The binder covers a face of the iron-sulfur cluster assembly protein CyaY from Azotobacter vinelandii that is made mostly of β-strands, with adjoining loops and a little helix.

Target sequence: MSLTEARFHELIDDLQQNVEDVFEDSDLDVDLENSAGVLSVRFENGSQLILSRQEPLRQLWLAARSGGFHFDYDEAGGRWICDASGDSLGELLARVTLEQIGEELEFPEL

Starting antibody Fv: VH: QVTLVESGGGVVQPGRSLRLSCAFSGFSLSTSGMGVGWIRQAPGKGLEWVAHIYWEDDKYYNPALKSRFTISRDNSKNTLYLQMNSLRAEDTAVYFCARIYYGSDFLFDYWGQGTTVTVSS VL: DIQMTQSPSFLSASVGDRVSITCKASQDIKRYVAWYQQKPGKAPKLLIYYASYLQSGVPDRFSGSGSGTDFTLTISSLQPEDFATYYCQQYYSYPWTFGQGTKLEIK

Every structure and every change in binding described here is computed, not measured. HC and LC mark the binder's heavy and light chains, each numbered sequentially, and residues without a chain label belong to CyaY. Each variant is built on the parent, the best design so far, and its edits carry forward only if it replaces that parent.

Problem: What does HC Y102W/G103S/S104N, in CDR-H3, do to the starting design?

Solution: The variant is predicted to bind better and becomes the parent. The start has no reliable placement on CyaY, whereas HC W102 now rests against I50 and A63. A broad indole plausibly suits this hydrophobic patch. HC S103 and HC N104 make no lasting contact, but they may shape the loop, so the credit cannot be divided.

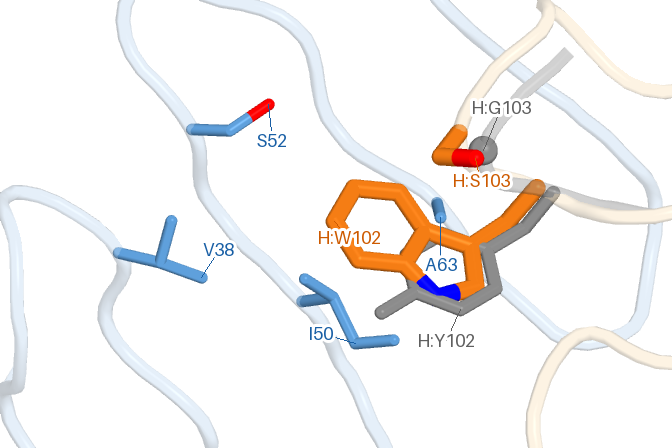
HC Y102W/G103S near V38, I50, S52 and A63, with old side chains gray, new ones orange and target residues blue. Only one of the repeated predictions is pictured each time, with dashes for its possible hydrogen bonds; the description keeps to bonds found in a majority of the models.

Problem: How does HC G33A/M34V/E56D, spanning CDR-H1 and CDR-H2, compare?

Solution: Computed binding is about the same. The shorter HC D56 keeps the salt bridge to R65 but gives up the glutamate's hydrogen bond and packing with S47, which suggests that these are dispensable. Neither CDR-H1 position engages CyaY.

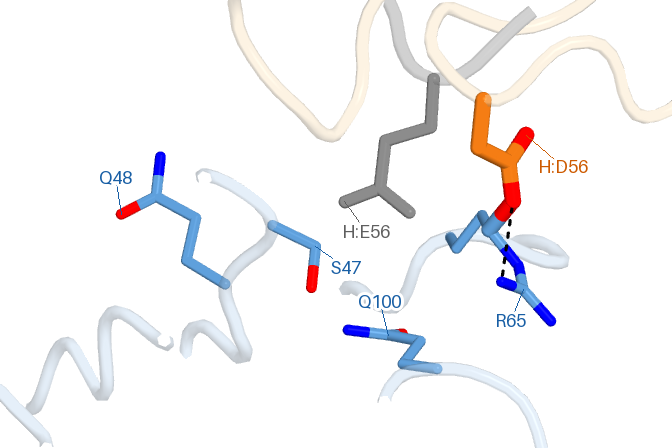
HC E56D beside S47, Q48 and R65.

Problem: What follows from HC S32E/M34V/S103G, in CDR-H1 and CDR-H3?

Solution: Predicted binding holds level. HC E32 still lies against Q48 but exchanges the serine's hydrogen bond there for a salt bridge with R42, while HC E56 loses its hydrogen bond to S47. Gain and losses may cancel. The other edited residues stay out of contact.

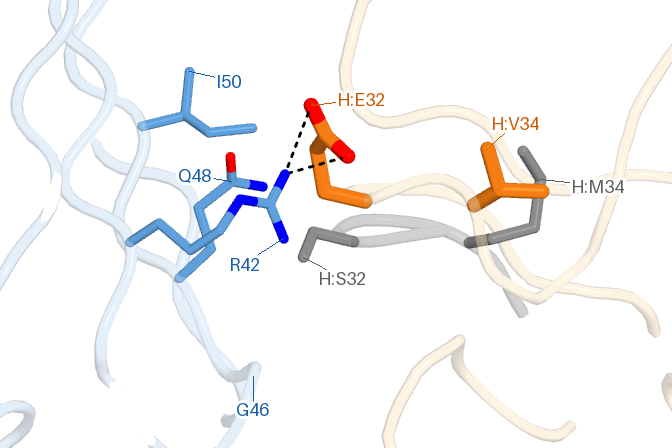
HC S32E/M34V with R42, G46, Q48 and I50.

Problem: What if HC D58E in CDR-H2 is paired with LC Y92Q in CDR-L3?

Solution: This is a poorer predicted binder, with no dependable pose. In the parent, HC D58 forms a salt bridge with R65 and LC Y92 leans on A84. Either lengthening the acid or removing the aromatic ring could be responsible.

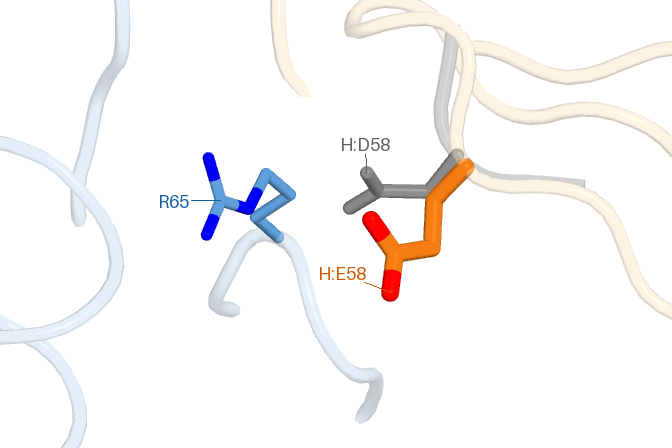
HC D58E and R65.

Problem: How does HC G33A/M34V/Y101T, in CDR-H1 and CDR-H3, fare?

Solution: Computed binding goes up, making this the parent. The contacts do not explain why: no edited residue touches CyaY steadily before or after, HC S32 loses its hold on Q48, and HC E56 its hydrogen bond to S47. Since HC G33A/M34V appeared earlier in a neutral variant, HC Y101T is a likely contributor, though it is not isolated.

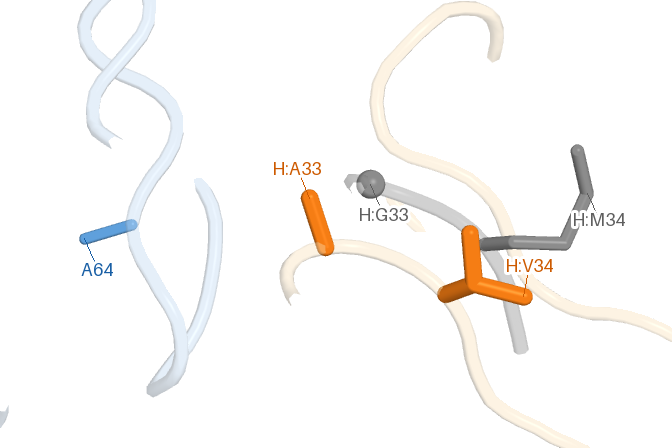
HC G33A/M34V near A64.

Problem: Does HC S103M with LC Y94T, in the two CDR3 loops, make a difference?

Solution: The variant is expected to bind about as well as the parent. Neither position holds on to CyaY with either side chain.

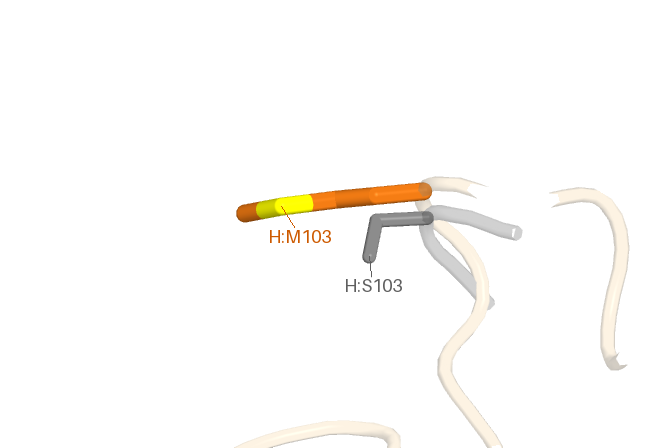
HC S103M, with no target residue close enough to draw.

Problem: What is the effect of HC D105L alone, in CDR-H3?

Solution: It is predicted to bind far worse, and its placement becomes uncertain. HC D105 sits against W61 and H70 and hydrogen-bonds to H70. Leucine is similar in size but its side chain cannot form that bond, so polar character probably matters here.

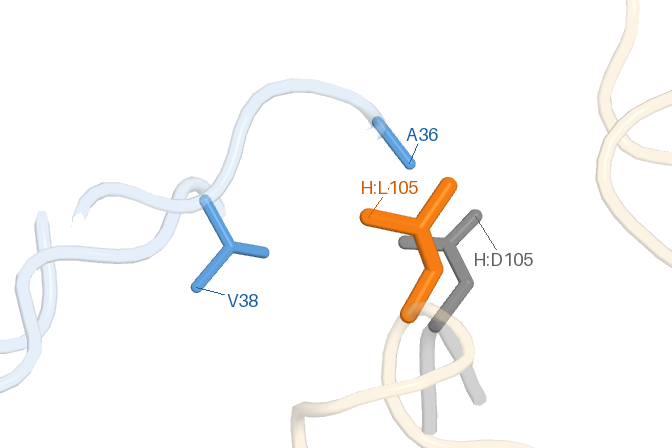
HC D105L near A36 and V38, with the old binder laid onto the new pose.

Problem: What comes of HC S103Q with LC S93Y/Y94T, again in the CDR3 loops?

Solution: Computed binding hardly moves. Old and new residues alike lack steady contact with CyaY, and even the large LC Y93 finds no partner.

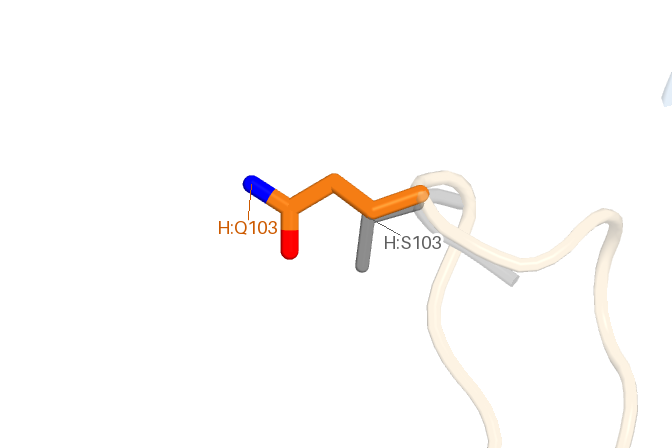
HC S103Q, with no target residue nearby.

Problem: How does HC T101Y behave with LC Y53W/Y94T?

Solution: The variant is expected to be a far weaker binder and has no trustworthy pose. In the parent, LC Y53 of CDR-L2 nestles against Q54, L57 and W61, where tryptophan may be too bulky. The other edited positions make no contact in the parent, but the return of HC Y101 may also contribute.

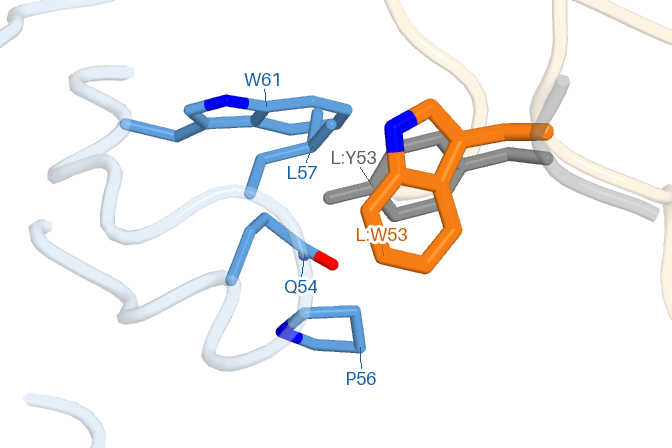
LC Y53W among Q54, P56, L57 and W61.

Problem: What does the single CDR-H3 edit HC T101E do?

Solution: It gives a better predicted binder, which becomes the parent. Like the threonine, HC E101 has no stable target contact, yet LC Y53 now also reaches P56. The benefit belongs to this edit and is presumably indirect, perhaps through loop shape or charge.

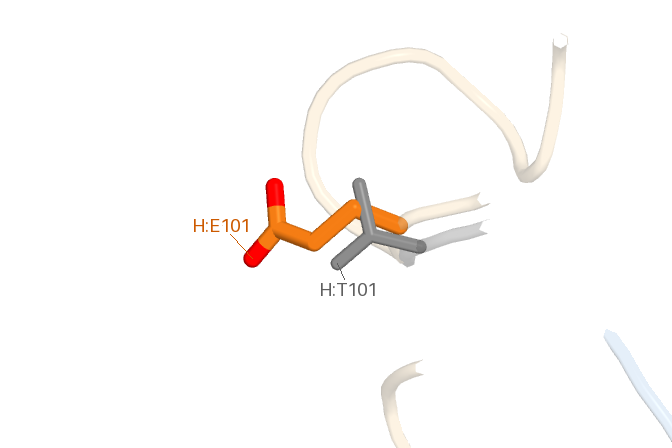
HC T101E, with no target residue in range.

Problem: What about HC S32D/A64S/E101Y, which includes a framework edit at HC position 64?

Solution: Computed binding goes down. HC D32 forms a salt bridge with R42 where serine only grazed Q48, and HC T31 gains a backbone hydrogen bond to Q48. However, the HC D58 salt bridge to R65 disappears, as does the packing of LC R31 against L57 and LC Y50 against Q59. The other edited residues touch nothing on CyaY. A local gain seems to be outweighed by losses across the interface.

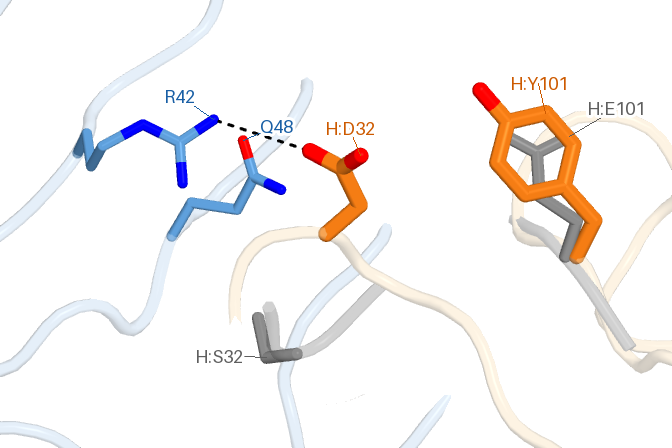
HC S32D/E101Y with R42 and Q48, the old binder laid onto the new pose.

Problem: How does HC W55F/E101T, in CDR-H2 and CDR-H3, compare?

Solution: It is less likely to bind, by the model. HC F55 keeps the tryptophan's contacts with S47 and R65 and adds G46, but LC Y53 leaves P56. Undoing the favorable HC T101E could account for the decline, so the phenylalanine need not be at fault.

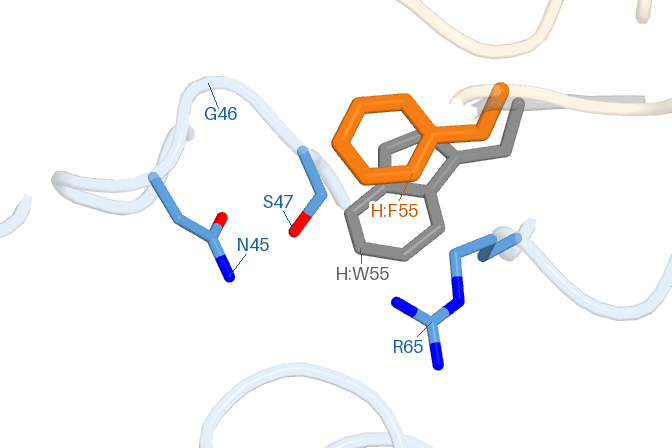
HC W55F beside N45, G46, S47 and R65.

Problem: What results from HC E101Y/S103Q with LC Y94T?

Solution: The variant is predicted to bind worse, although HC E56 gains a salt bridge to R65. No edited residue engages CyaY, so contacts offer no explanation. HC S103Q and LC Y94T were tolerated earlier, which points toward HC E101Y.

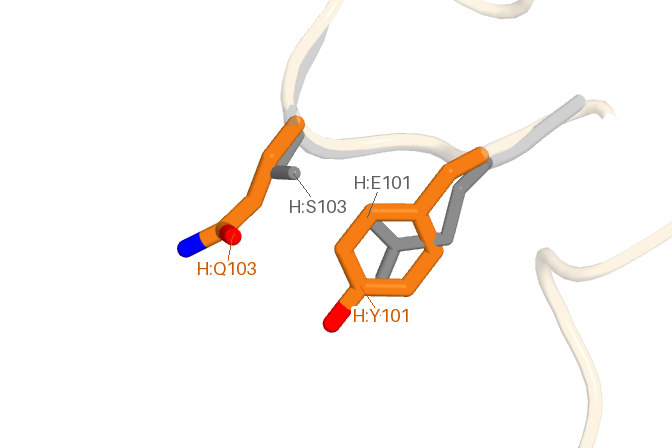
HC E101Y/S103Q, with no target residue close by.

Problem: What happens with HC A33V/W55F/S103Q, an edit in each heavy-chain CDR?

Solution: This is expected to be a stronger binder and becomes the parent. HC V33 settles against Q48, where alanine only brushed Q48 and I50. HC F55 covers G46 and S47 instead of S47 and R65, HC E56 now lies against R65, and HC Q103 remains free. The larger valine and smaller ring may together fit this surface more closely, but neither is isolated.

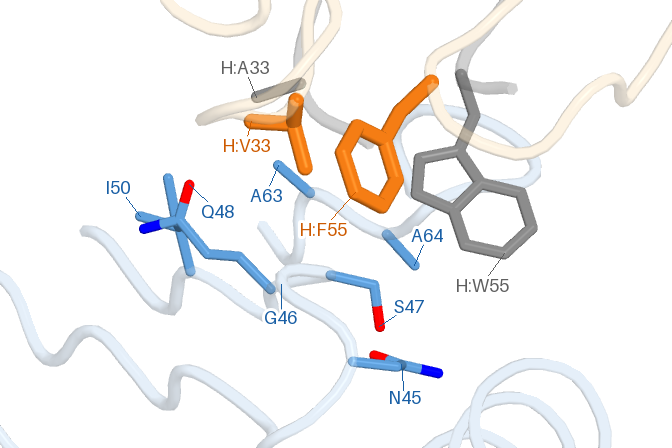
HC A33V/W55F near G46, S47, Q48 and I50.

Problem: How does HC S32N/D58E, in CDR-H1 and CDR-H2, fare?

Solution: Predicted binding is essentially unchanged. HC N32 skims Q48 as serine did, and HC E58 loses the aspartate's packing and salt bridge with R65. A new backbone hydrogen bond from HC T31 to Q48 and packing of HC Y54 against S66 may compensate. This hints that LC Y92Q drove the earlier decline, though that parent was different.

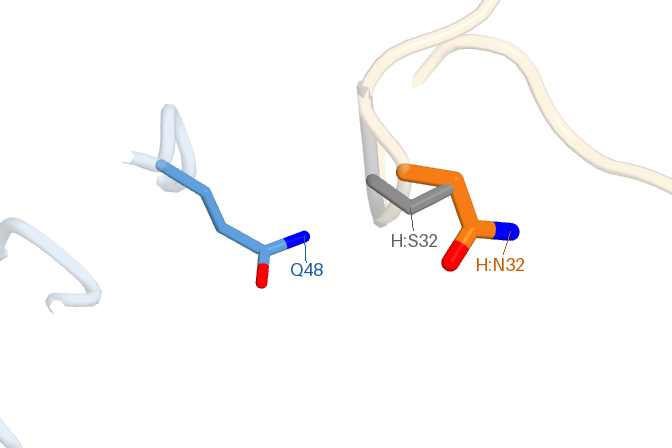
HC S32N beside Q48.

Problem: What does HC F55W/E101T with LC Y94T do?

Solution: It is a comparable predicted binder. HC W55 retains G46 but not S47, and the other edited positions stay off the target. Evidently, giving up HC E101 is not costly in every combination.

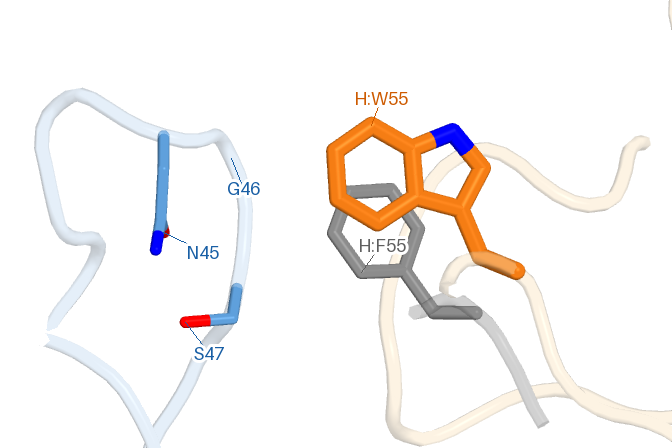
HC F55W with N45, G46 and S47.

Problem: What is the effect of HC V33G/E101T with LC Y94T?

Solution: Computed binding goes down slightly. Glycine has no side chain to replace valine against Q48, although HC S32 gains a backbone hydrogen bond to that residue. The other edits make no contact and also occur in the preceding neutral variant, so the missing valine is the likelier cause.

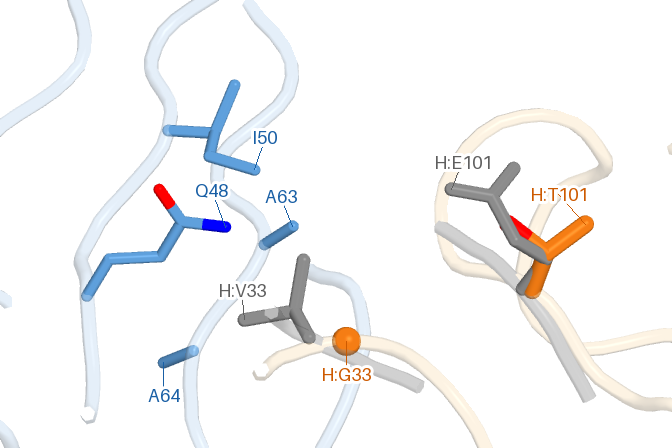
HC V33G/E101T near Q48, I50, A63 and A64.

The best design overall is the parent produced by HC A33V/W55F/S103Q. Relative to the start, it carries HC G33V/M34V/W55F/Y101E/Y102W/G103Q/S104N and an unchanged light chain. It is predicted to bind far better, with a confidently modelled interface.

Final sequence: VH: QVTLVESGGGVVQPGRSLRLSCAFSGFSLSTSVVGVGWIRQAPGKGLEWVAHIYFEDDKYYNPALKSRFTISRDNSKNTLYLQMNSLRAEDTAVYFCARIEWQNDFLFDYWGQGTTVTVSS VL: DIQMTQSPSFLSASVGDRVSITCKASQDIKRYVAWYQQKPGKAPKLLIYYASYLQSGVPDRFSGSGSGTDFTLTISSLQPEDFATYYCQQYYSYPWTFGQGTKLEIK

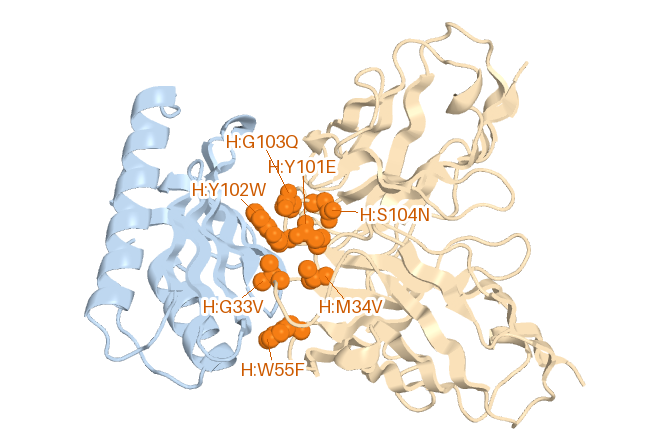
The whole final complex, with CyaY pale blue, the binder pale orange and side chains that differ from the start as orange spheres.

Against this face of CyaY, the predictions favor aromatic packing supported by well-placed polar groups. In CDR-H3, HC W102 covers I50 and A63, HC F106 lies over A63, G67 and G68, and HC D105 hydrogen-bonds to H70. Light-chain tyrosines extend the interface: LC Y32 hydrogen-bonds to H70 and D83, LC Y50 does so to Q59 and D83, LC Y49 and LC Y53 meet W61, and LC Y92 meets A84. Elsewhere, the favored combination is a small hydrophobic HC V33 at Q48, an aromatic HC F55 over G46 and S47, and acidic HC E56 and HC D58 near R65.

The predictions also prefer glutamate at HC position 101 despite its lack of contact, and tolerate varied residues at HC position 103. Variants that add a salt bridge to R42 show no net gain. The edit most clearly disfavored is HC D105L. On the less certain evidence of combined edits, the predictions also argue against tyrosine at HC position 101, LC Y53W and LC Y92Q.